# Mutations in a minibinder against a TROVE domain-containing protein

The binder covered a largely hydrophobic helix and the charged loops beside it on a TROVE domain-containing protein from Actinomycetes. All structures and binding changes described here were computed, not observed in experiments.

Target: MRRSGSQFGLTDEQWAAAVGEVREVILDAAYDRRMTWYGEIASKVSAVRLDPHSSLMNYLLGAVFAGEHEAGRPALTSIVTHKHGDKEPGLGFYEMARDLGYRFEEPYVFWAKQVQDVFKLHGRPDRHI

Starting 65-residue binder: SDRELFERLARRQYPDVRVVSIDYLRDGDIVPAIVDFEDDDGNEYLGLAFRKDDGSIALVVARAR

Co-folded model of the target and the binder:
Amino acid sequence: MRRSGSQFGLTDEQWAAAVGEVREVILDAAYDRRMTWYGEIASKVSAVRLDPHSSLMNYLLGAVFAGEHEAGRPALTSIVTHKHGDKEPGLGFYEMARDLGYRFEEPYVFWAKQVQDVFKLHGRPDRHI
Amino acid sequence: SDRELFERLARRQYPDVRVVSIDYLRDGDIVPAIVDFEDDDGNEYLGLAFRKDDGSIALVVARAR
């Protein structure tokens, strides 16, 4: 089922803009081979009011993940973690992965491989120098 | 030692890092593990260590900040 922002009172245009902004913040971190976190994303998204620990944030991250999956790219949202405390992704990441048809016996190993693939695909091309 | 192994793997990409801590996620095995690194400038790094299908250890290293 395709996600939309209607349950949050967003137009399709607001939704698409917010999804795009979330994706771009994460891509900027991926280029630097750096993790990002919910607070950073929330602070850099302007299309909608976005709290870091909101249902809207989770819904947007799921939409970004689904878009990457549809395009055959690794789970870009795998590099989104908590800034403090546990560095593992939230349960929403694994739930979305399973909804998309990913199968894994060890959640941590799946996560680590996605992070690796994200950096391989989007990371600054150090080996070109 | 585990520390020396993780430092060697990380230093392929970040030559100056040292292990700060290792969080072992499975009793009786060195992986999976979450490793914190720091360099001489105080930059923080996150290491994700896991066992590949061929039995070797992989380490994915990212800046934490």

Binder Leu48, Phe50, Val60 and Ala62 lay along the target helix, while Leu25, Pro32 and Ile34 gathered around target Tyr108. The backbone of binder Arg63 hydrogen-bonded to that of target Arg33 and Met35.

## Glutamate in place of Lys52

Glutamate in place of Lys52 was predicted to enhance affinity greatly over the starting design. The lysine had made no persistent contact, and the glutamate only grazed target Lys113 and Gln116. A negative charge near Lys113 probably suited this surface better. This mutant became the incumbent, the best design so far.

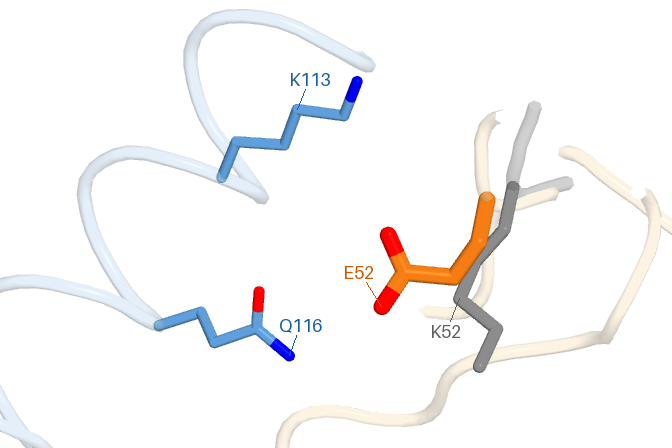
Glutamate (orange) in place of Lys52 (gray), with target Lys113 and Gln116 (blue). These views use one predicted model apiece and draw its polar contacts as dashes; the discussion ignores those that don't recur across predictions.

## Histidine in place of Arg26, lysine in place of Ile34

The binder bearing His26 and Lys34 outperformed the incumbent in the predictions. His26 replaced a salt bridge to target Glu106 with a hydrogen bond. Where isoleucine had only rested against target Glu88 and Tyr108, Lys34 formed a salt bridge with Glu88 and a hydrogen bond to the Asp86 backbone. These bonds may have outweighed contacts lost at target Met35 and Lys87. Both mutations were carried forward.

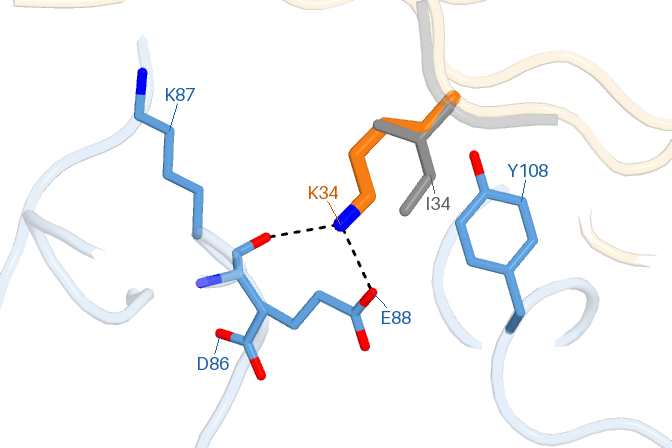
Lysine in place of Ile34, with target Asp86, Lys87, Glu88 and Tyr108.

## Arginine in place of Ala33, valine in place of Leu48

With Arg33 and Val48, the binder was expected to grip far more loosely than the incumbent. Position 33 lost its backbone hydrogen bond to target Tyr108. Valine kept leucine's contacts with target Trp111 and Ala112 but missed Tyr108 and Val115, suggesting that it was too short.

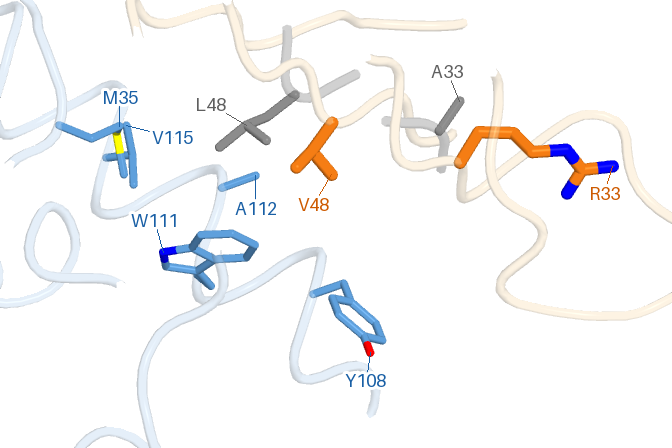
Valine in place of Leu48 and arginine in place of Ala33, with target Tyr108, Trp111, Ala112 and Val115.

## Phenylalanine in place of Ala33, glutamate in place of Arg63

For this pair, computed binding was much lower than the incumbent's. Binder Phe33 kept the backbone bond to target Tyr108. Glu63 gained a salt bridge with target Arg124 but lost its backbone bond to Met35, and binder His26 released target Glu106. The new charge pairing apparently could not compensate.

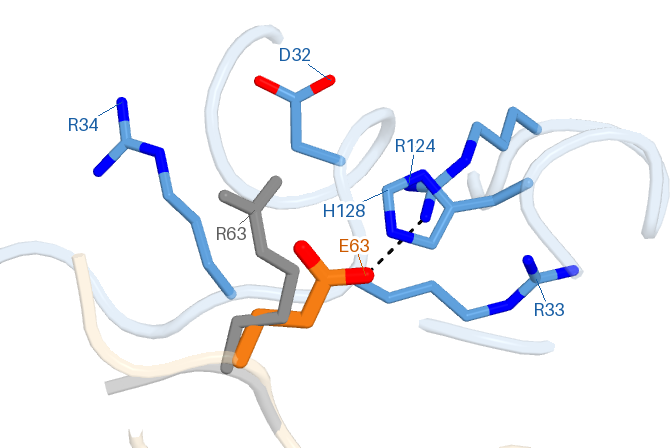
Glutamate in place of Arg63, with target Arg33, Arg34 and Arg124.

## Phenylalanine in place of Tyr14, alanine in place of Phe37, histidine in place of Arg65

These mutations were predicted to preserve the incumbent's affinity. Position 14 still brushed target Arg33, position 37 stayed off the interface, and His65 exchanged glancing contacts with target Arg34 and Trp37 for packing against Lys83. New contacts with target Gln116 brought no evident net benefit, and the mutations were not kept.

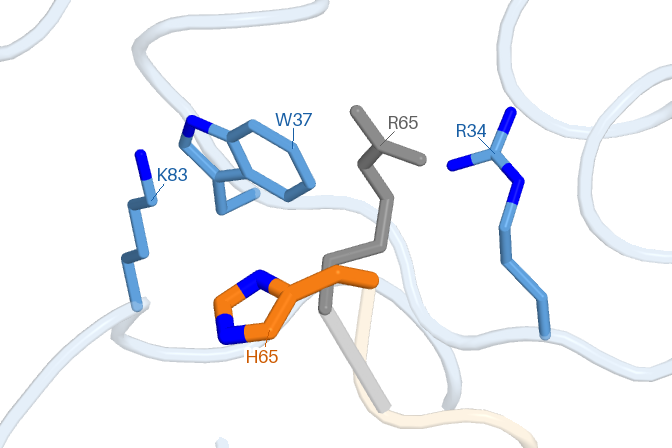
Histidine in place of Arg65, with target Arg34, Trp37 and Lys83.

## Glutamate in place of Gln13, phenylalanine in place of Pro32, proline in place of Ala33

This mutant fell far short of the incumbent in predicted binding. Phe32 added target Glu106 to proline's contacts, and Pro33 kept the backbone bond to target Tyr108. However, Glu13 brought a like charge near target Asp126, and the binder lost bonds to target Glu106 and Lys113 and packing against Val115. Repulsion and the relocated proline may both have contributed.

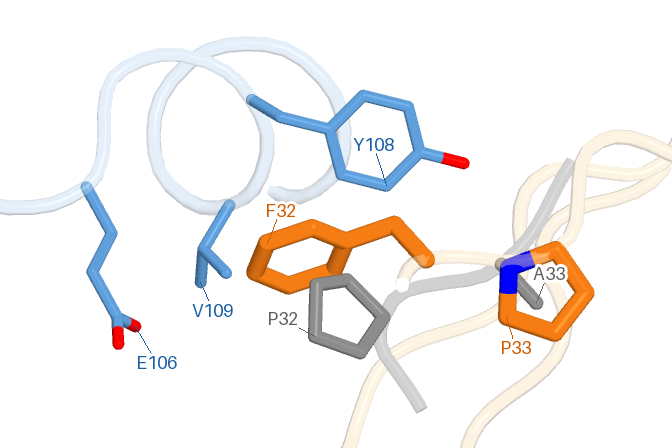
Phenylalanine in place of Pro32 and proline in place of Ala33, with target Glu106, Tyr108 and Val109.

## Asparagine in place of Asp2

With Asn2, the binder was expected to hold about as tightly as the incumbent. Neither side chain engaged the target from this position in the first helix, and the mutation was not retained.

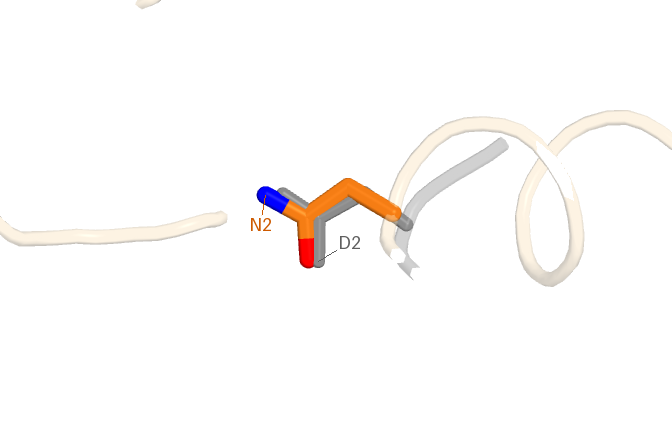
Asparagine in place of Asp2, with no target residue close enough to draw.

## Tryptophan in place of Lys34, threonine in place of Glu52

For these strand mutations, modelled binding was far below the incumbent's. The binder could not be placed reliably, so its new contacts were unknown. Tryptophan could not have reproduced lysine's salt bridge to target Glu88, and threonine removed a charge that had seemed favorable.

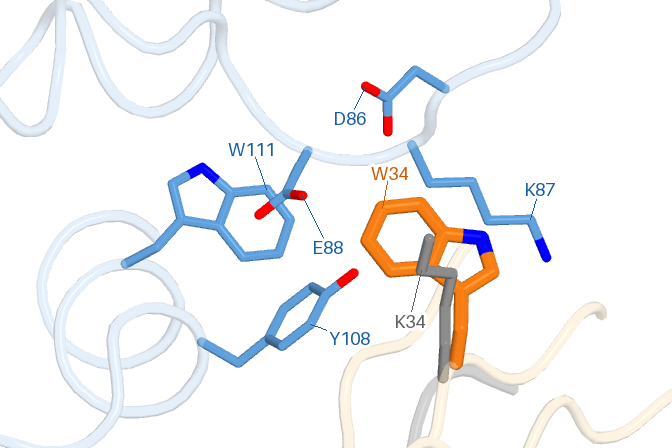
Tryptophan in place of Lys34, with target Asp86, Glu88, Tyr108 and Trp111.

## Leucine in place of Phe50, methionine in place of Glu52, tyrosine in place of Arg63

Together, these mutations were predicted to reduce affinity sharply relative to the incumbent. Phe50 had spanned target Val109, Ala112 and Lys113, whereas leucine reached only Lys113. Met52 lost a faint contact with target Gln116, while Tyr63 preserved arginine's backbone bonds. Reduced helix coverage and the missing negative charge were plausible causes.

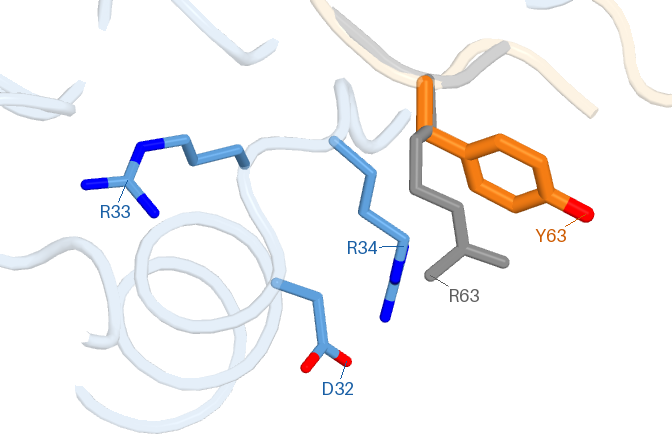
Tyrosine in place of Arg63, with target Asp32, Arg33 and Arg34.

## Lysine in place of Gln13, serine in place of Leu25

The binder bearing Lys13 and Ser25 underperformed the incumbent in the calculations. Lysine turned a light contact with target Asp126 into a salt bridge but also lay against the target's positive Arg33. Small, polar serine gave up leucine's packing against target Tyr108, which may have cost more than the bridge returned.

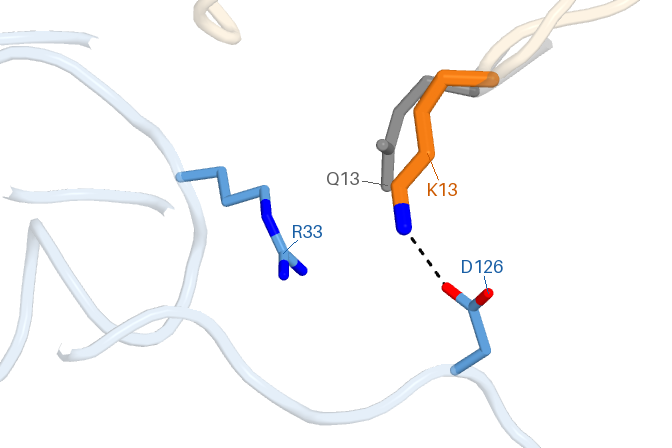
Lysine in place of Gln13, with target Arg33 and Asp126.

## Tyrosine in place of Phe50, leucine in place of Val61

With Tyr50 and Leu61, the binder was expected to grip more loosely than the incumbent. Tyr50 still covered target Val109, Ala112 and Lys113, and position 61 remained marginal. Elsewhere, the binder lost bonds to target Glu106 and Lys113, but the unchanged local contacts did not explain why.

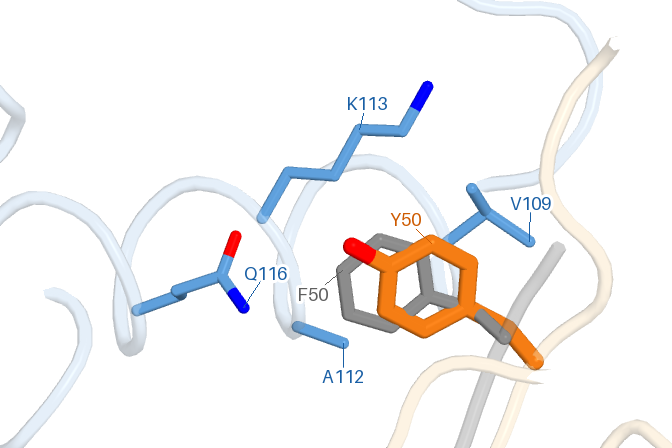
Tyrosine in place of Phe50, with target Val109, Ala112, Lys113 and Gln116.

## Asparagine in place of Asp2, arginine in place of Asn43, leucine in place of Ala64

For this mutant, predicted binding was higher than the incumbent's. Leu64, in the terminal loop, settled against target Met35 and Lys87, where alanine had made no lasting contact. Positions 2 and 43 stayed off the interface, and Asn2 alone had been neutral. The added packing was the likeliest explanation, although an effect of Arg43 could not be excluded. All three mutations were carried forward.

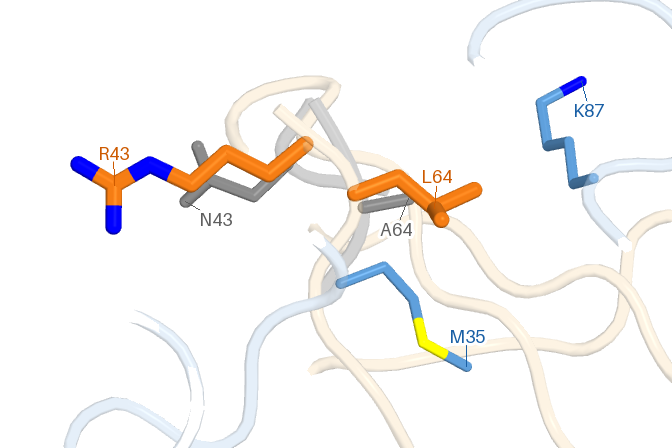
Leucine in place of Ala64 and arginine in place of Asn43, with target Met35 and Lys87.

## Valine in place of Leu48, leucine in place of Ala62

Compared with the incumbent, this pair was predicted to reduce affinity greatly. Val48 lost target Trp111 and Val115, which Leu62 took up while leaving alanine's partners, target Met35 and Phe119. The binder shifted, and its Pro32 and Ala33 lost their hold on target Tyr108. Bulk apparently could not be moved between these strands without disturbing the fit.

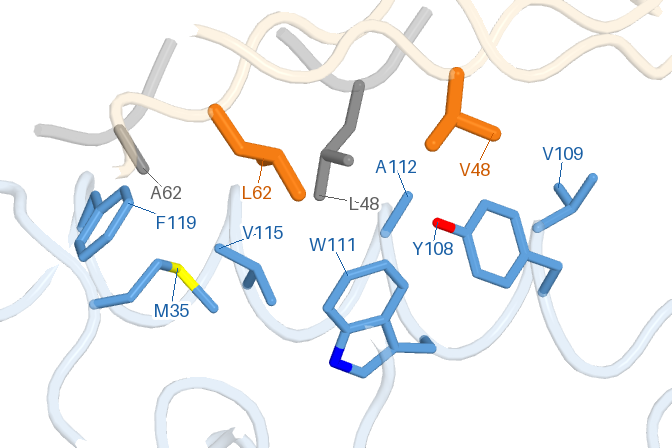
Valine in place of Leu48 and leucine in place of Ala62, with target Met35, Trp111, Val115 and Phe119.

## Tyrosine in place of Val60

The binder bearing Tyr60 trailed the incumbent in computed affinity. Valine, on the fourth strand, had fitted against target Val115, Gln116 and Phe119, whereas tyrosine lay against Ala112, Lys113 and Gln116. Bonds to target Glu106 and Lys113 also disappeared. The ring was probably too large for valine's site.

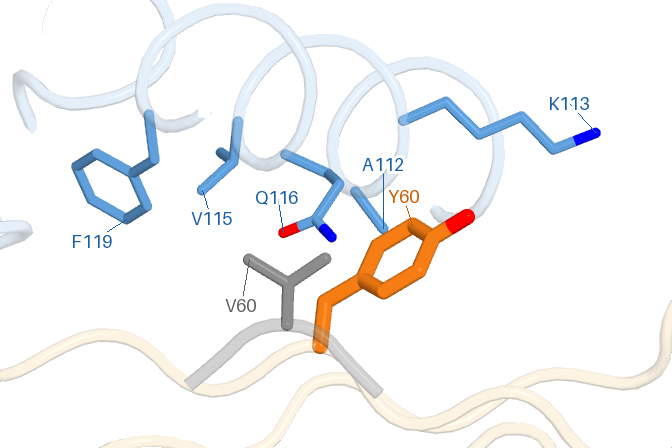
Tyrosine in place of Val60, with target Ala112, Lys113, Val115, Gln116 and Phe119.

## Lysine in place of His26, tryptophan in place of Gly47, methionine in place of Val60

Once these mutations were made, the modelled grip was far looser than the incumbent's. Lys26 converted the hydrogen bond with target Glu106 into a salt bridge. However, Trp47 lost glycine's slight contact with target Tyr108, and Met60 exchanged target Phe119 for Ala112. Binder Ala33 and Lys34 also lost interactions with Tyr108, suggesting that the added bulk disturbed neighboring residues.

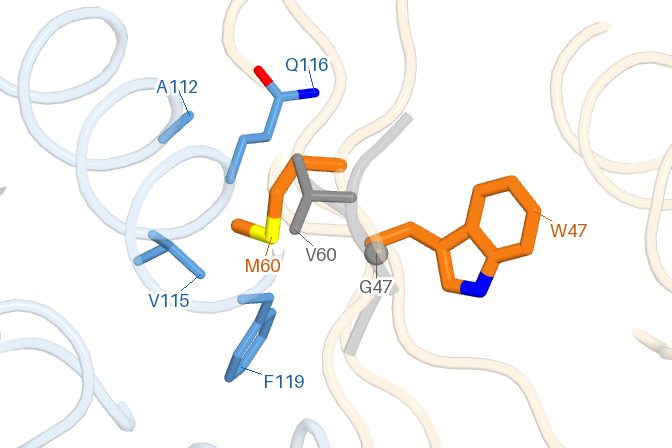
Methionine in place of Val60 and tryptophan in place of Gly47, with target Ala112, Val115, Gln116 and Phe119.

## Phenylalanine in place of Pro32, tryptophan in place of both Gly47 and Val60

For this combination, predicted binding was much lower than the incumbent's. No dependable arrangement of the complex emerged. The original small residues had faced target Tyr108, Val109, Val115, Gln116 and Phe119, so large rings may have prevented a close approach to the helix.

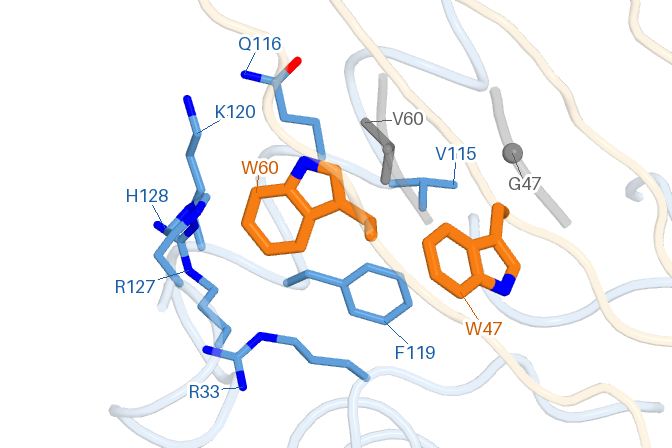
Tryptophan in place of both Val60 and Gly47, with target Val115, Gln116 and Phe119.

## The final design and what the predictions favored

The best design carried histidine in place of Arg26, lysine in place of Ile34, glutamate in place of Lys52 and leucine in place of Ala64, together with the off-interface Asn2 and Arg43. Its predicted binding far exceeded that of the starting design, and its interface was modelled with confidence.

Final binder: SNRELFERLARRQYPDVRVVSIDYLHDGDIVPAKVDFEDDDGREYLGLAFREDDGSIALVVARLR

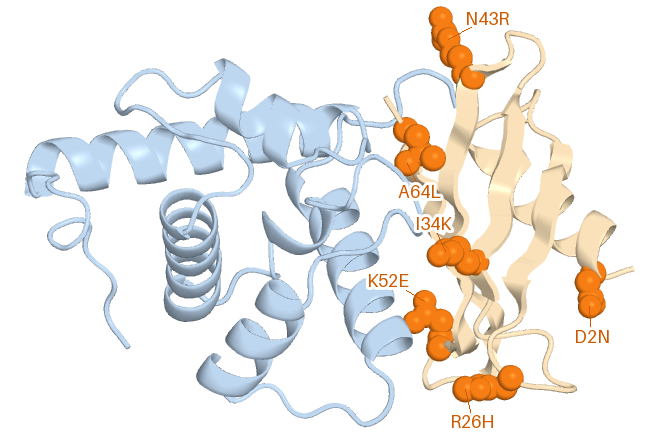
The final complex, with the target pale blue, the binder pale orange and side chains that differ from the start as orange spheres.

The predictions favored closely fitted hydrophobic side chains along the target helix: leucine at binder position 48, phenylalanine at 50, compact valine at 60 and small alanine at 62. Binder Leu25, Pro32 and the Ala33 backbone held target Tyr108, while the Arg63 backbone and Leu64 engaged target Met35. Around this core, they favored complementary polar groups: lysine at 34 for target Asp86 and Glu88, a hydrogen-bonding residue at 26 for target Glu106, and acidic residues at 52 and 53 near target Lys113 and Gln116.

The predictions disfavored enlarging binder positions 32, 33, 47, 60 or 62, shrinking Leu25 or Leu48, replacing Phe50, and removing the charges at 34 and 52. Of these, only the penalty at position 60 was isolated by a single mutation. New salt bridges did not rescue mutants that had lost packing or backbone hydrogen bonds at the core of the interface.